# Fitting a nanobody to a UPF0250 protein

How can one binder cover greasy side chains while also satisfying the charged and polar groups beside them? This site on the UPF0250 protein SAMN02949497_4546, from Gammaproteobacteria, mixes all three across its strands, helix surface and loops. Burying nonpolar surface is generally favorable, but pulling a charge out of water is costly unless it finds a partner.

Target sequence: MSHASPLQFPCEFPIKAFGLDNGGFTQLVAEIARRHAPGLDDEAVTSRPSKGGKYLSVTLLIQAENQAQLDAIYRDLSACAEVVMAL

Starting nanobody: QWQLVESGGGLVQAGGSLRLSCTASGFTLSDYITAWYRQTAGNEREWVAFINPYGFINYAKSVKGRFTISRDNAKNTVYLQMNSLKPEDTAVYYCATGDSSDDEINGFKYWGQGTPVTVSS

Predicted structure:
Amino acid sequence: MSHASPLQFPCEFPIKAFGLDNGGFTQLVAEIARRHAPGLDDEAVTSRPSKGGKYLSVTLLIQAENQAQLDAIYRDLSACAEVVMAL
Amino acid sequence: QWQLVESGGGLVQAGGSLRLSCTASGFTLSDYITAWYRQTAGNEREWVAFINPYGFINYAKSVKGRFTISRDNAKNTVYLQMNSLKPEDTAVYYCATGDSSDDEINGFKYWGQGTPVTVSS
């Protein structure tokens, strides 16, 4: 298993998701993250239009407690049809 | 200096398989996000798959279930195993890495030269 750099928990971990700007994408991404990080406040969720304005880039600043929490967020993001890419 | 070299492309019949490789030199690939893209003539590059430093993996909907990305840190190499290939998978395949530019879906700093893949019917 190529689990790359060891994370030291707890830590602040940024996750970035890209999707089409349909007026609800930021809320959708934040809701997915809150399933596994319920303390994620509004100030930890930021969004910016991409070059050309077609996509929205949403950044989630997760106060991560453990690896399983991050794994679950990424798993749910990858299952979400509206998420084109998650980093 | 940072370099990425793709290999493994070629001609294959529909239903076949190919394994692409992306080997890095000048830096440790596992410290960065590595992504595969593909491009057909006259079109923008299409994201295919990524792996990040923590081992999280995503795929484009069009390839999920058929393609597998993996990383061999000892060889400083990322692979794309492409199974059940279709003619619409015909493209030049690129790997990309480095810090992604903020808010750009294809804003990686370093790109390989590409490896062509042709899937015949």

All structures and binding outcomes here are computed, and none has been checked by experiment. Residues are numbered sequentially along each chain, without an antibody numbering scheme. Mutations are always in the binder, and each trial builds on the current lead, initially the starting nanobody.

## Y54M/F56E/D103L

In CDR2, Y54 rests on target L7 and F13, and F56 on target L70, D71 and Y74. In CDR3, D103 forms a salt bridge with target R48 and a hydrogen bond with target S57. Do these mutations weaken or strengthen predicted binding?

They weaken it greatly, and no reliable pose emerges. Putting a charge near target D71 while removing one beside target R48 could hurt at both sites.

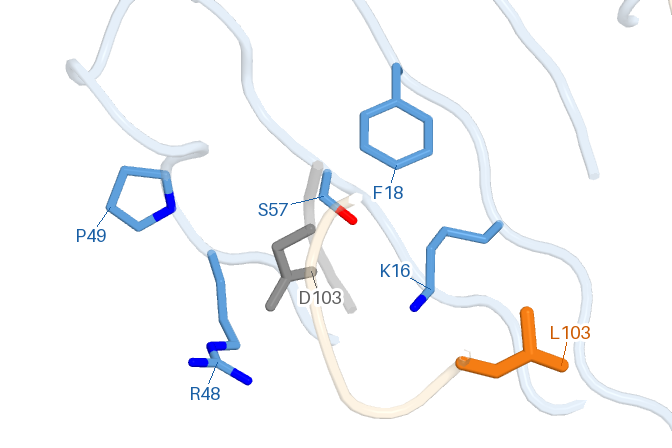
D103L overlaid on the earlier pose near target K16, R48 and S57, with the old side chain gray, the new one orange and target residues blue. In every panel, a dashed line is a polar contact in that particular model; the text counts only contacts that most of the models share.

## N52E/G55S/F56Y

Within CDR2, N52 grazes target Y74, G55 has no steady partner, and F56 lies against the target helix. Is this variant predicted to bind worse than the current lead?

Yes, far worse. Its placement is uncertain, so contacts cannot identify the cause.

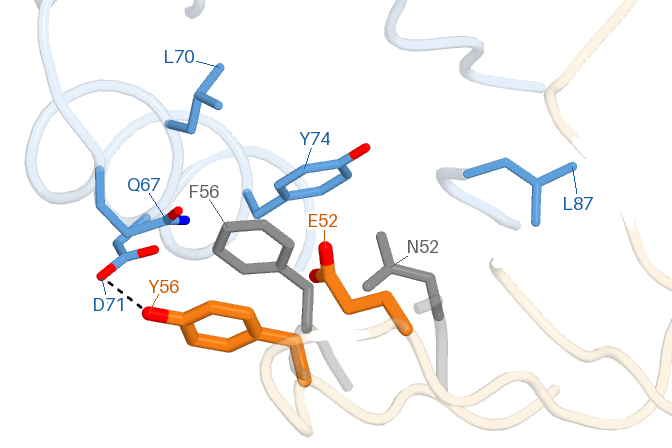
F56Y and N52E with target L70, D71, Y74 and L87.

## N52Q

This mutation lengthens the CDR2 amide that grazes target Y74. Is it correct to say that the variant outperforms the current lead?

No, predicted binding is on par. Q52 hydrogen-bonds to target Y74 and new packing appears elsewhere, but binder W47 loses target V84 and binder N58 loses target S78. The gains and losses may cancel, and the starting design stays.

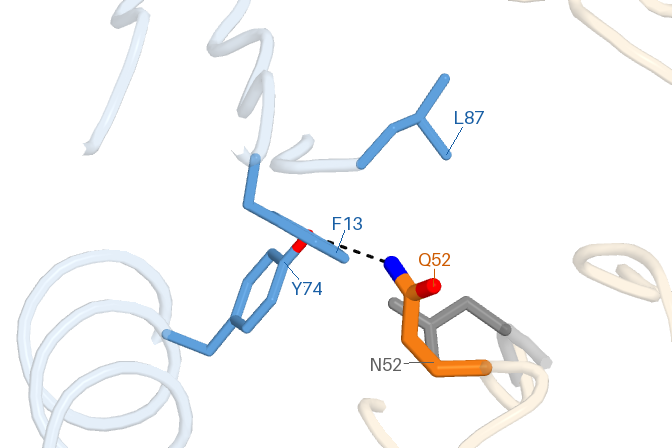
N52Q with target F13, Y74 and L87.

## Y54M/F56Y/I105V

Both CDR2 rings change along with CDR3's I105, which nestles among target F18, Y55, V84 and M85. Does the modeled association weaken or strengthen?

It weakens, with no dependable pose. Valine may fill that hydrophobic patch less well, though its effect is not isolated.

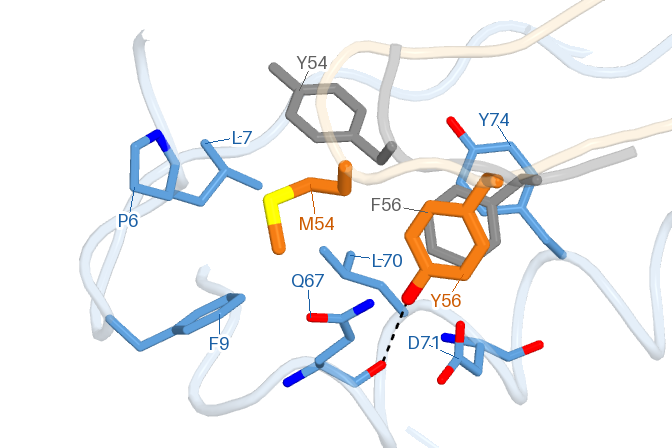
F56Y and Y54M with target L7, L70, D71 and Y74.

## P53S/F56Y/F108N

Alongside the helix-facing F56, this trial changes P53 in CDR2 and F108 in CDR3, which only brush target A4 and L87, respectively. Is the variant worse at binding than the current lead?

Yes, it is predicted to be worse. Without a trustworthy pose, the reason remains open.

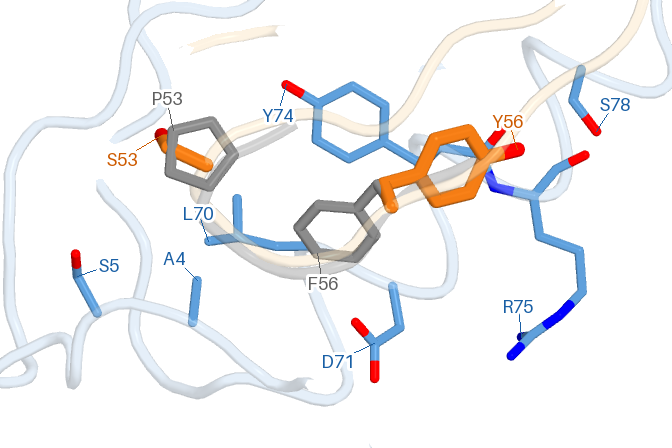
F56Y and P53S overlaid on the earlier pose near target A4, D71 and Y74.

## I57T/G98R/K109P

I57 in CDR2 and G98 and K109 in CDR3 make no steady contact with the target. Does replacing them outperform the current lead?

No, the variant is predicted to underperform, and it cannot be placed reliably. The harm may be indirect, perhaps through altered loop shape.

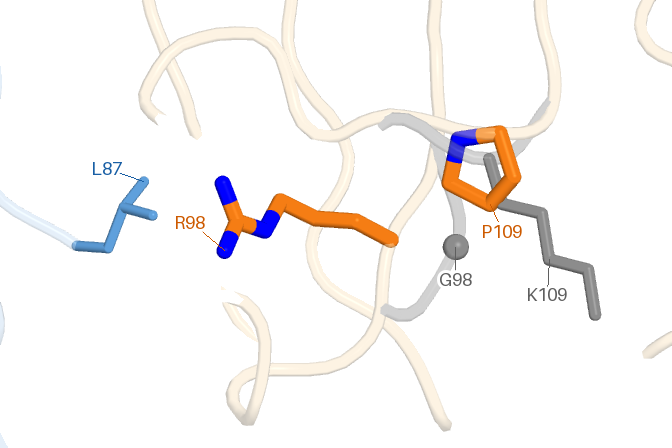
G98R and K109P with target L87.

## F50R/Y54I/G98R

In CDR2, F50 covers target A86 and L87, and Y54 meets target L7 and F13. CDR3's G98 has no partner. Do these mutations weaken or strengthen the association?

They strengthen it greatly in the prediction, and the variant becomes the current lead. In a shifted pose, R50 lies on target M85 and L87, R98 reaches target L87, and I54 keeps the tyrosine's partners. Binder D103 and E104 gain hydrogen bonds to target S50, and binder N52 to target Y74, while framework W47 leaves target V84 and M85.

The arginines may be using their long aliphatic stems as packing surfaces. No single mutation can take the credit, and G98R also appears in the preceding loss.

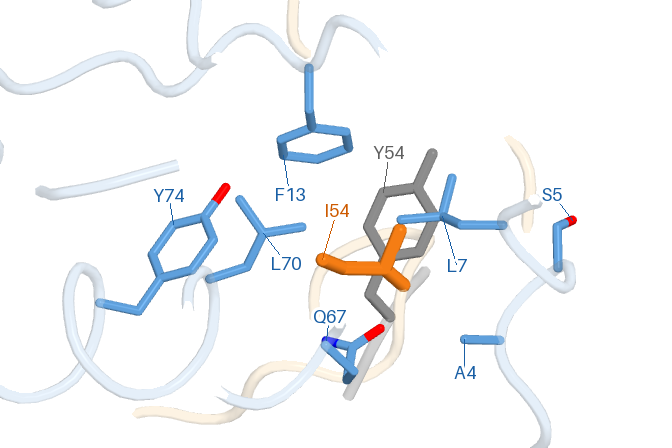
Y54I with target L7, F13, L70 and Y74.

## N106R

N106 in CDR3 makes only glancing contact with target K51. Is the arginine variant worse at binding than the current lead?

Yes, far worse by prediction. R106 finds no steady partner, and target K51 trades its contact with binder I105 for one with binder E104. Repulsion between the two positive side chains is a plausible cause.

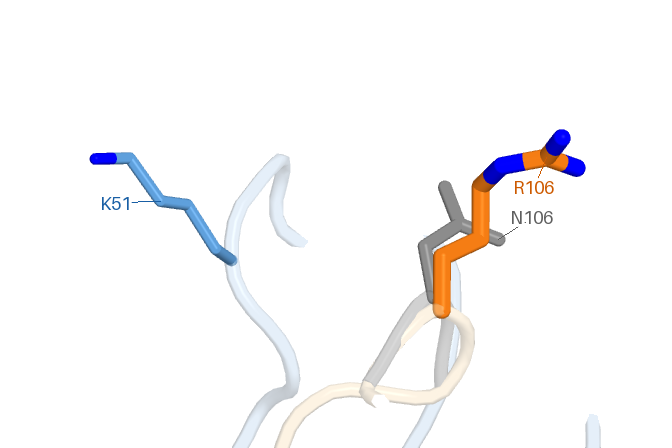
N106R with target K51.

## I54L/N58S/S101Y

In CDR2, I54 touches target L7 and F13, and N58 hydrogen-bonds to target S78. CDR3's S101 skims target K16. Is it fair to say this variant outperforms the current lead?

No, its predicted binding falls far short. L54 keeps the same partners and Y101 only brushes target P14 and K16. The shorter S58 loses the hydrogen bond, which may explain part of the drop.

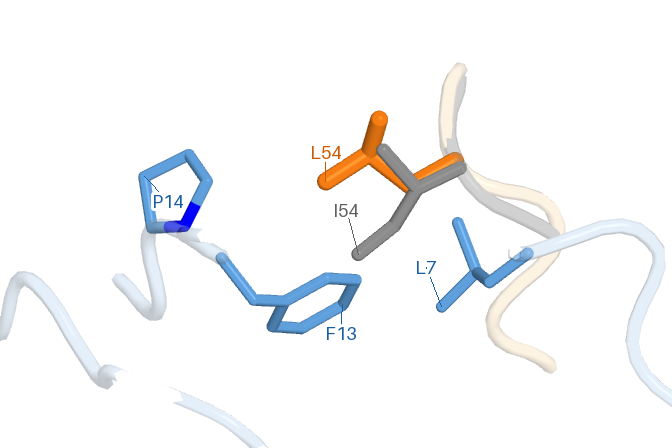
I54L near target L7, F13 and P14, with the old binder laid onto the new pose.

## I54Y/F56Y/I105L

Binder I54 contacts target L7 and F13, binder F56 contacts target Y74, and binder I105 sits among target F18, K51, Y55 and V84. Does this combination weaken or strengthen predicted binding?

It weakens it. Y54 adds target P14, Y56 gains packing and hydrogen bonds to target D71, and L105 exchanges target K51 for M85. Binder N52 loses its bond to target Y74, but these otherwise richer contacts do not readily explain the decline.

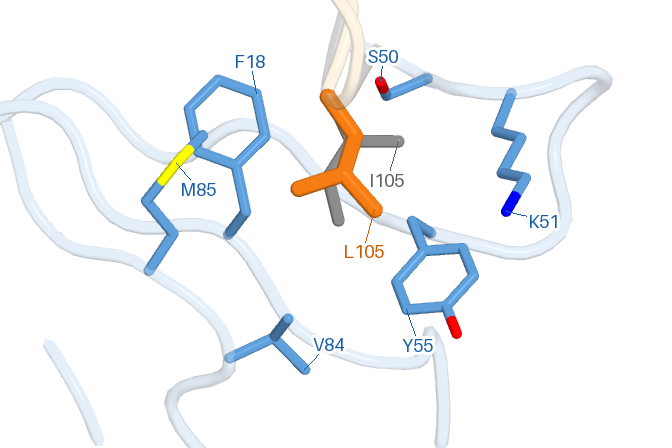
I105L with target F18, K51, Y55, V84 and M85.

## P53R

P53 in CDR2 now has no steady target contact. Is the arginine variant worse at binding than the current lead?

No, it is predicted to be better, and P53R is carried forward. R53 leans on target F13 and hydrogen-bonds to the backbone of target P14. Binder F56 gains target R75, while binder R50 loses target L87. Arginine's reach probably turns an idle position into a useful one, though removing proline may also relax the loop.

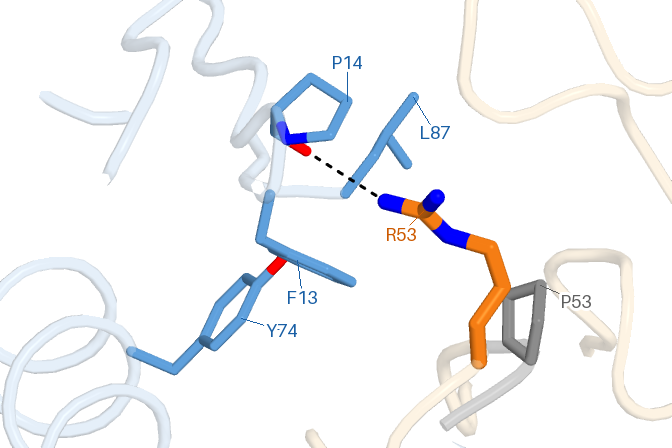
P53R with target F13, P14, Y74 and L87.

## N52I/F56L/E104Q

In CDR2, N52 grazes target Y74 and L87, and F56 rests on target Y74 and R75. CDR3's E104 lies against target K51 and bonds to its backbone. Does this variant outperform the current lead?

No, it is predicted to underperform by a wide margin. I52 packs more fully, but L56 loses target R75, Q104 keeps only the backbone bond, and binder R53 leaves target F13. Losing a ring at the helix or a negative charge near the lysine could each contribute.

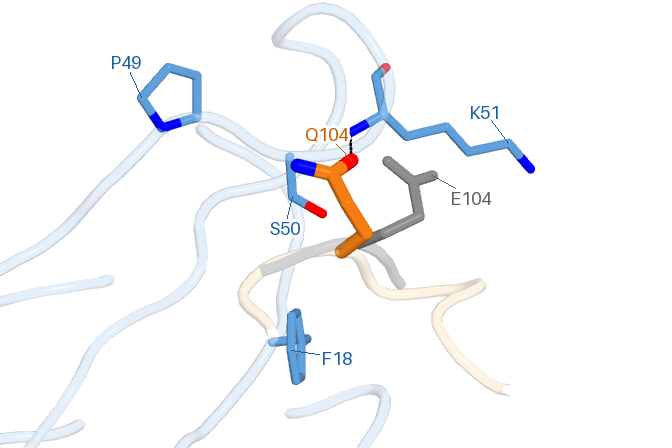
E104Q with target F18, P49, S50 and K51.

## I33W/N58R/D103Y

CDR1's I33 touches target L87, and CDR2's N58 bonds to target S78. CDR3's D103 now forms a salt bridge with target K16 and hydrogen bonds with target S50 and S57. Do bulkier residues weaken or strengthen the modeled association?

They weaken it sharply, leaving no credible pose. Crowding and the loss of the aspartate's polar network are both possible causes.

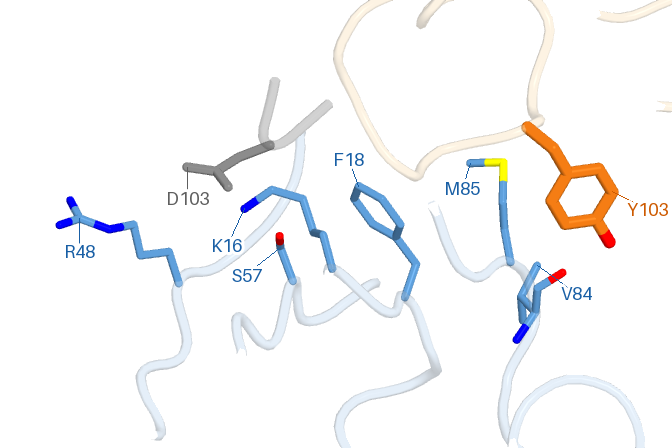
D103Y overlaid on the earlier pose near target K16, F18, R48 and S57.

## R50F/R53P/F56G

In CDR2, R50 contacts target M85, R53 engages target F13 and P14, and F56 covers target Y74 and R75. Is restoring two starting residues and removing the ring at 56 worse for binding?

Yes, the prediction is far worse. The pose moves, and F50 settles on target Y74 and L87, but P53 has no steady partner and G56 only skims target L7 and F13. Binder I54 also loses target L70 and Y74, suggesting a poorer fit along the helix.

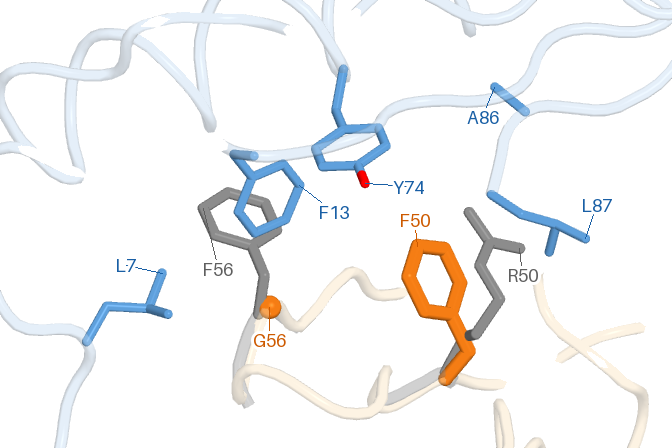
R50F and F56G near target L7, F13, Y74 and L87, with the old binder laid onto the new pose.

## S101E/D102S/N106D

In CDR3, S101 brushes target K16, D102 brushes target K16 and F18, and N106 lacks a steady partner. Is it correct to say that this variant outperforms the current lead?

Correct, it is predicted to bind better, and all three mutations are kept. E101 and S102 remain marginal contacts, while D106 forms a salt bridge with target K51. That pairing is not tested alone, but it fits the penalty for arginine at the same position.

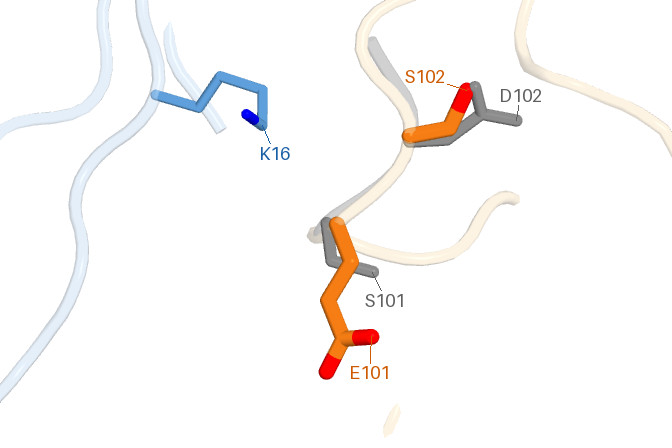
D102S and S101E with target K16.

## G55S/S102D/D106E

CDR2's G55 grazes target H3. In CDR3, S102 grazes target K16 and F18, and D106 pairs with target K51. Does this trial weaken or strengthen predicted binding?

It does neither, so the current lead stays. The light contacts persist and E106 preserves the salt bridge, suggesting that charge matters more than length there.

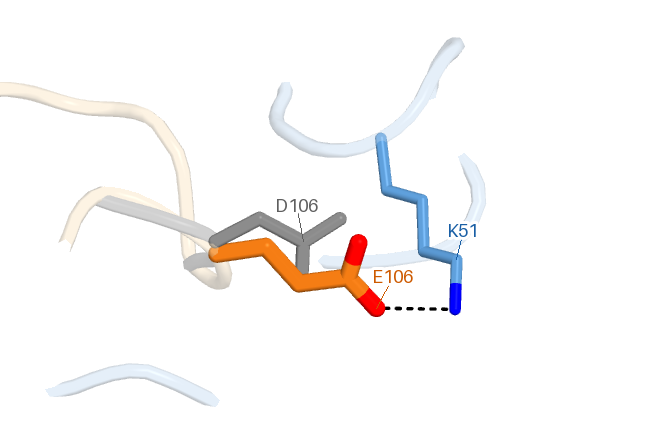
D106E with target K51.

## R50F/R53P/I54Y

Three CDR2 positions return to their starting residues. R50 touches target M85, R53 holds target F13 and P14, and I54 spans target L7, F13, L70 and Y74. Is this variant worse at binding than the current lead?

Yes, it is modeled as worse. In a shifted pose, F50 meets target Y74 and L87, Y54 meets target F13 and P14, and P53 has no steady contact. Losing R53's backbone bond, along with the bond from binder N58 to target S78, may contribute.

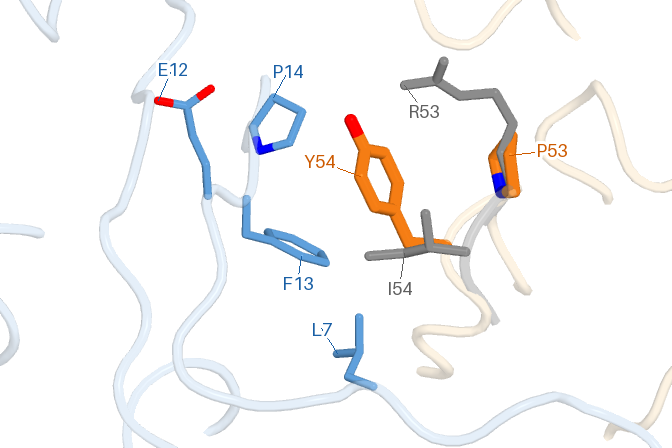
I54Y and R53P near target L7, F13 and P14, with the old binder laid onto the new pose.

## R53G/I105V/D106G

Three binder side chains shrink or vanish: R53 at target F13 and P14, I105 at the patch around target F18, and D106 at target K51. Does the variant outperform the current lead?

No, its predicted binding is far poorer, with no reliable pose. Trimming contacts in two loops while adding flexible glycines probably costs too much.

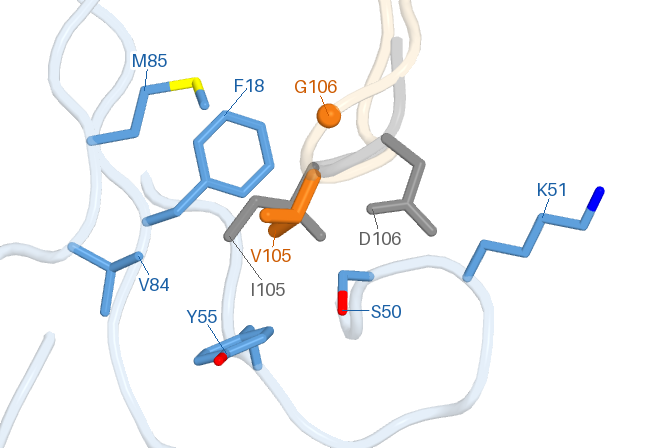
I105V and D106G with target F18, K51, Y55 and V84.

## The resulting design

The best design overall comes from the S101E/D102S/N106D trial. It carries F50R/P53R/Y54I/G98R/S101E/D102S/N106D, has a confidently modeled interface, and is predicted to bind far better than the starting nanobody.

Final sequence: QWQLVESGGGLVQAGGSLRLSCTASGFTLSDYITAWYRQTAGNEREWVARINRIGFINYAKSVKGRFTISRDNAKNTVYLQMNSLKPEDTAVYYCATRDSESDEIDGFKYWGQGTPVTVSS

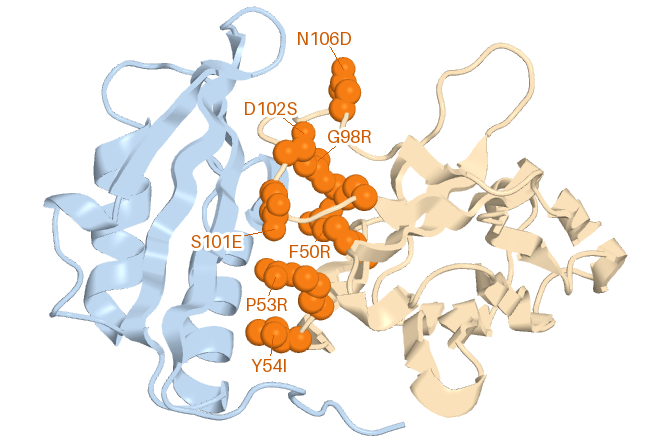
The whole final complex, with the target pale blue, the binder pale orange and side chains that differ from the start as orange spheres.

## What this target wants from a binder

The predictions favor nonpolar packing bordered by matched polar groups. Binder I33, R50 and R98 together cover target F18, M85 and L87, so even arginine can serve against greasy strands. In CDR2, the favored set is a long hydrogen-bond donor at 53 for the backbone of target P14, isoleucine at 54 between target F13 and the helix, phenylalanine at 56 on target Y74 and R75, and asparagine at 58 for target S78. Among the retained mutations, only P53R shows its benefit alone.

In CDR3, the predictions favor isoleucine at 105 against target F18, Y55 and V84, flanked by acids: aspartate at 103 for target K16 and S57, and aspartate or glutamate at 106 for target K51.

They argue most directly against a positive charge at binder position 106. Every variant replacing binder F56, N58, D103 or I105 also fares worse, although always with other mutations present. Extra contacts are no guarantee of better predicted binding, so each new bond should be weighed against whatever it displaces.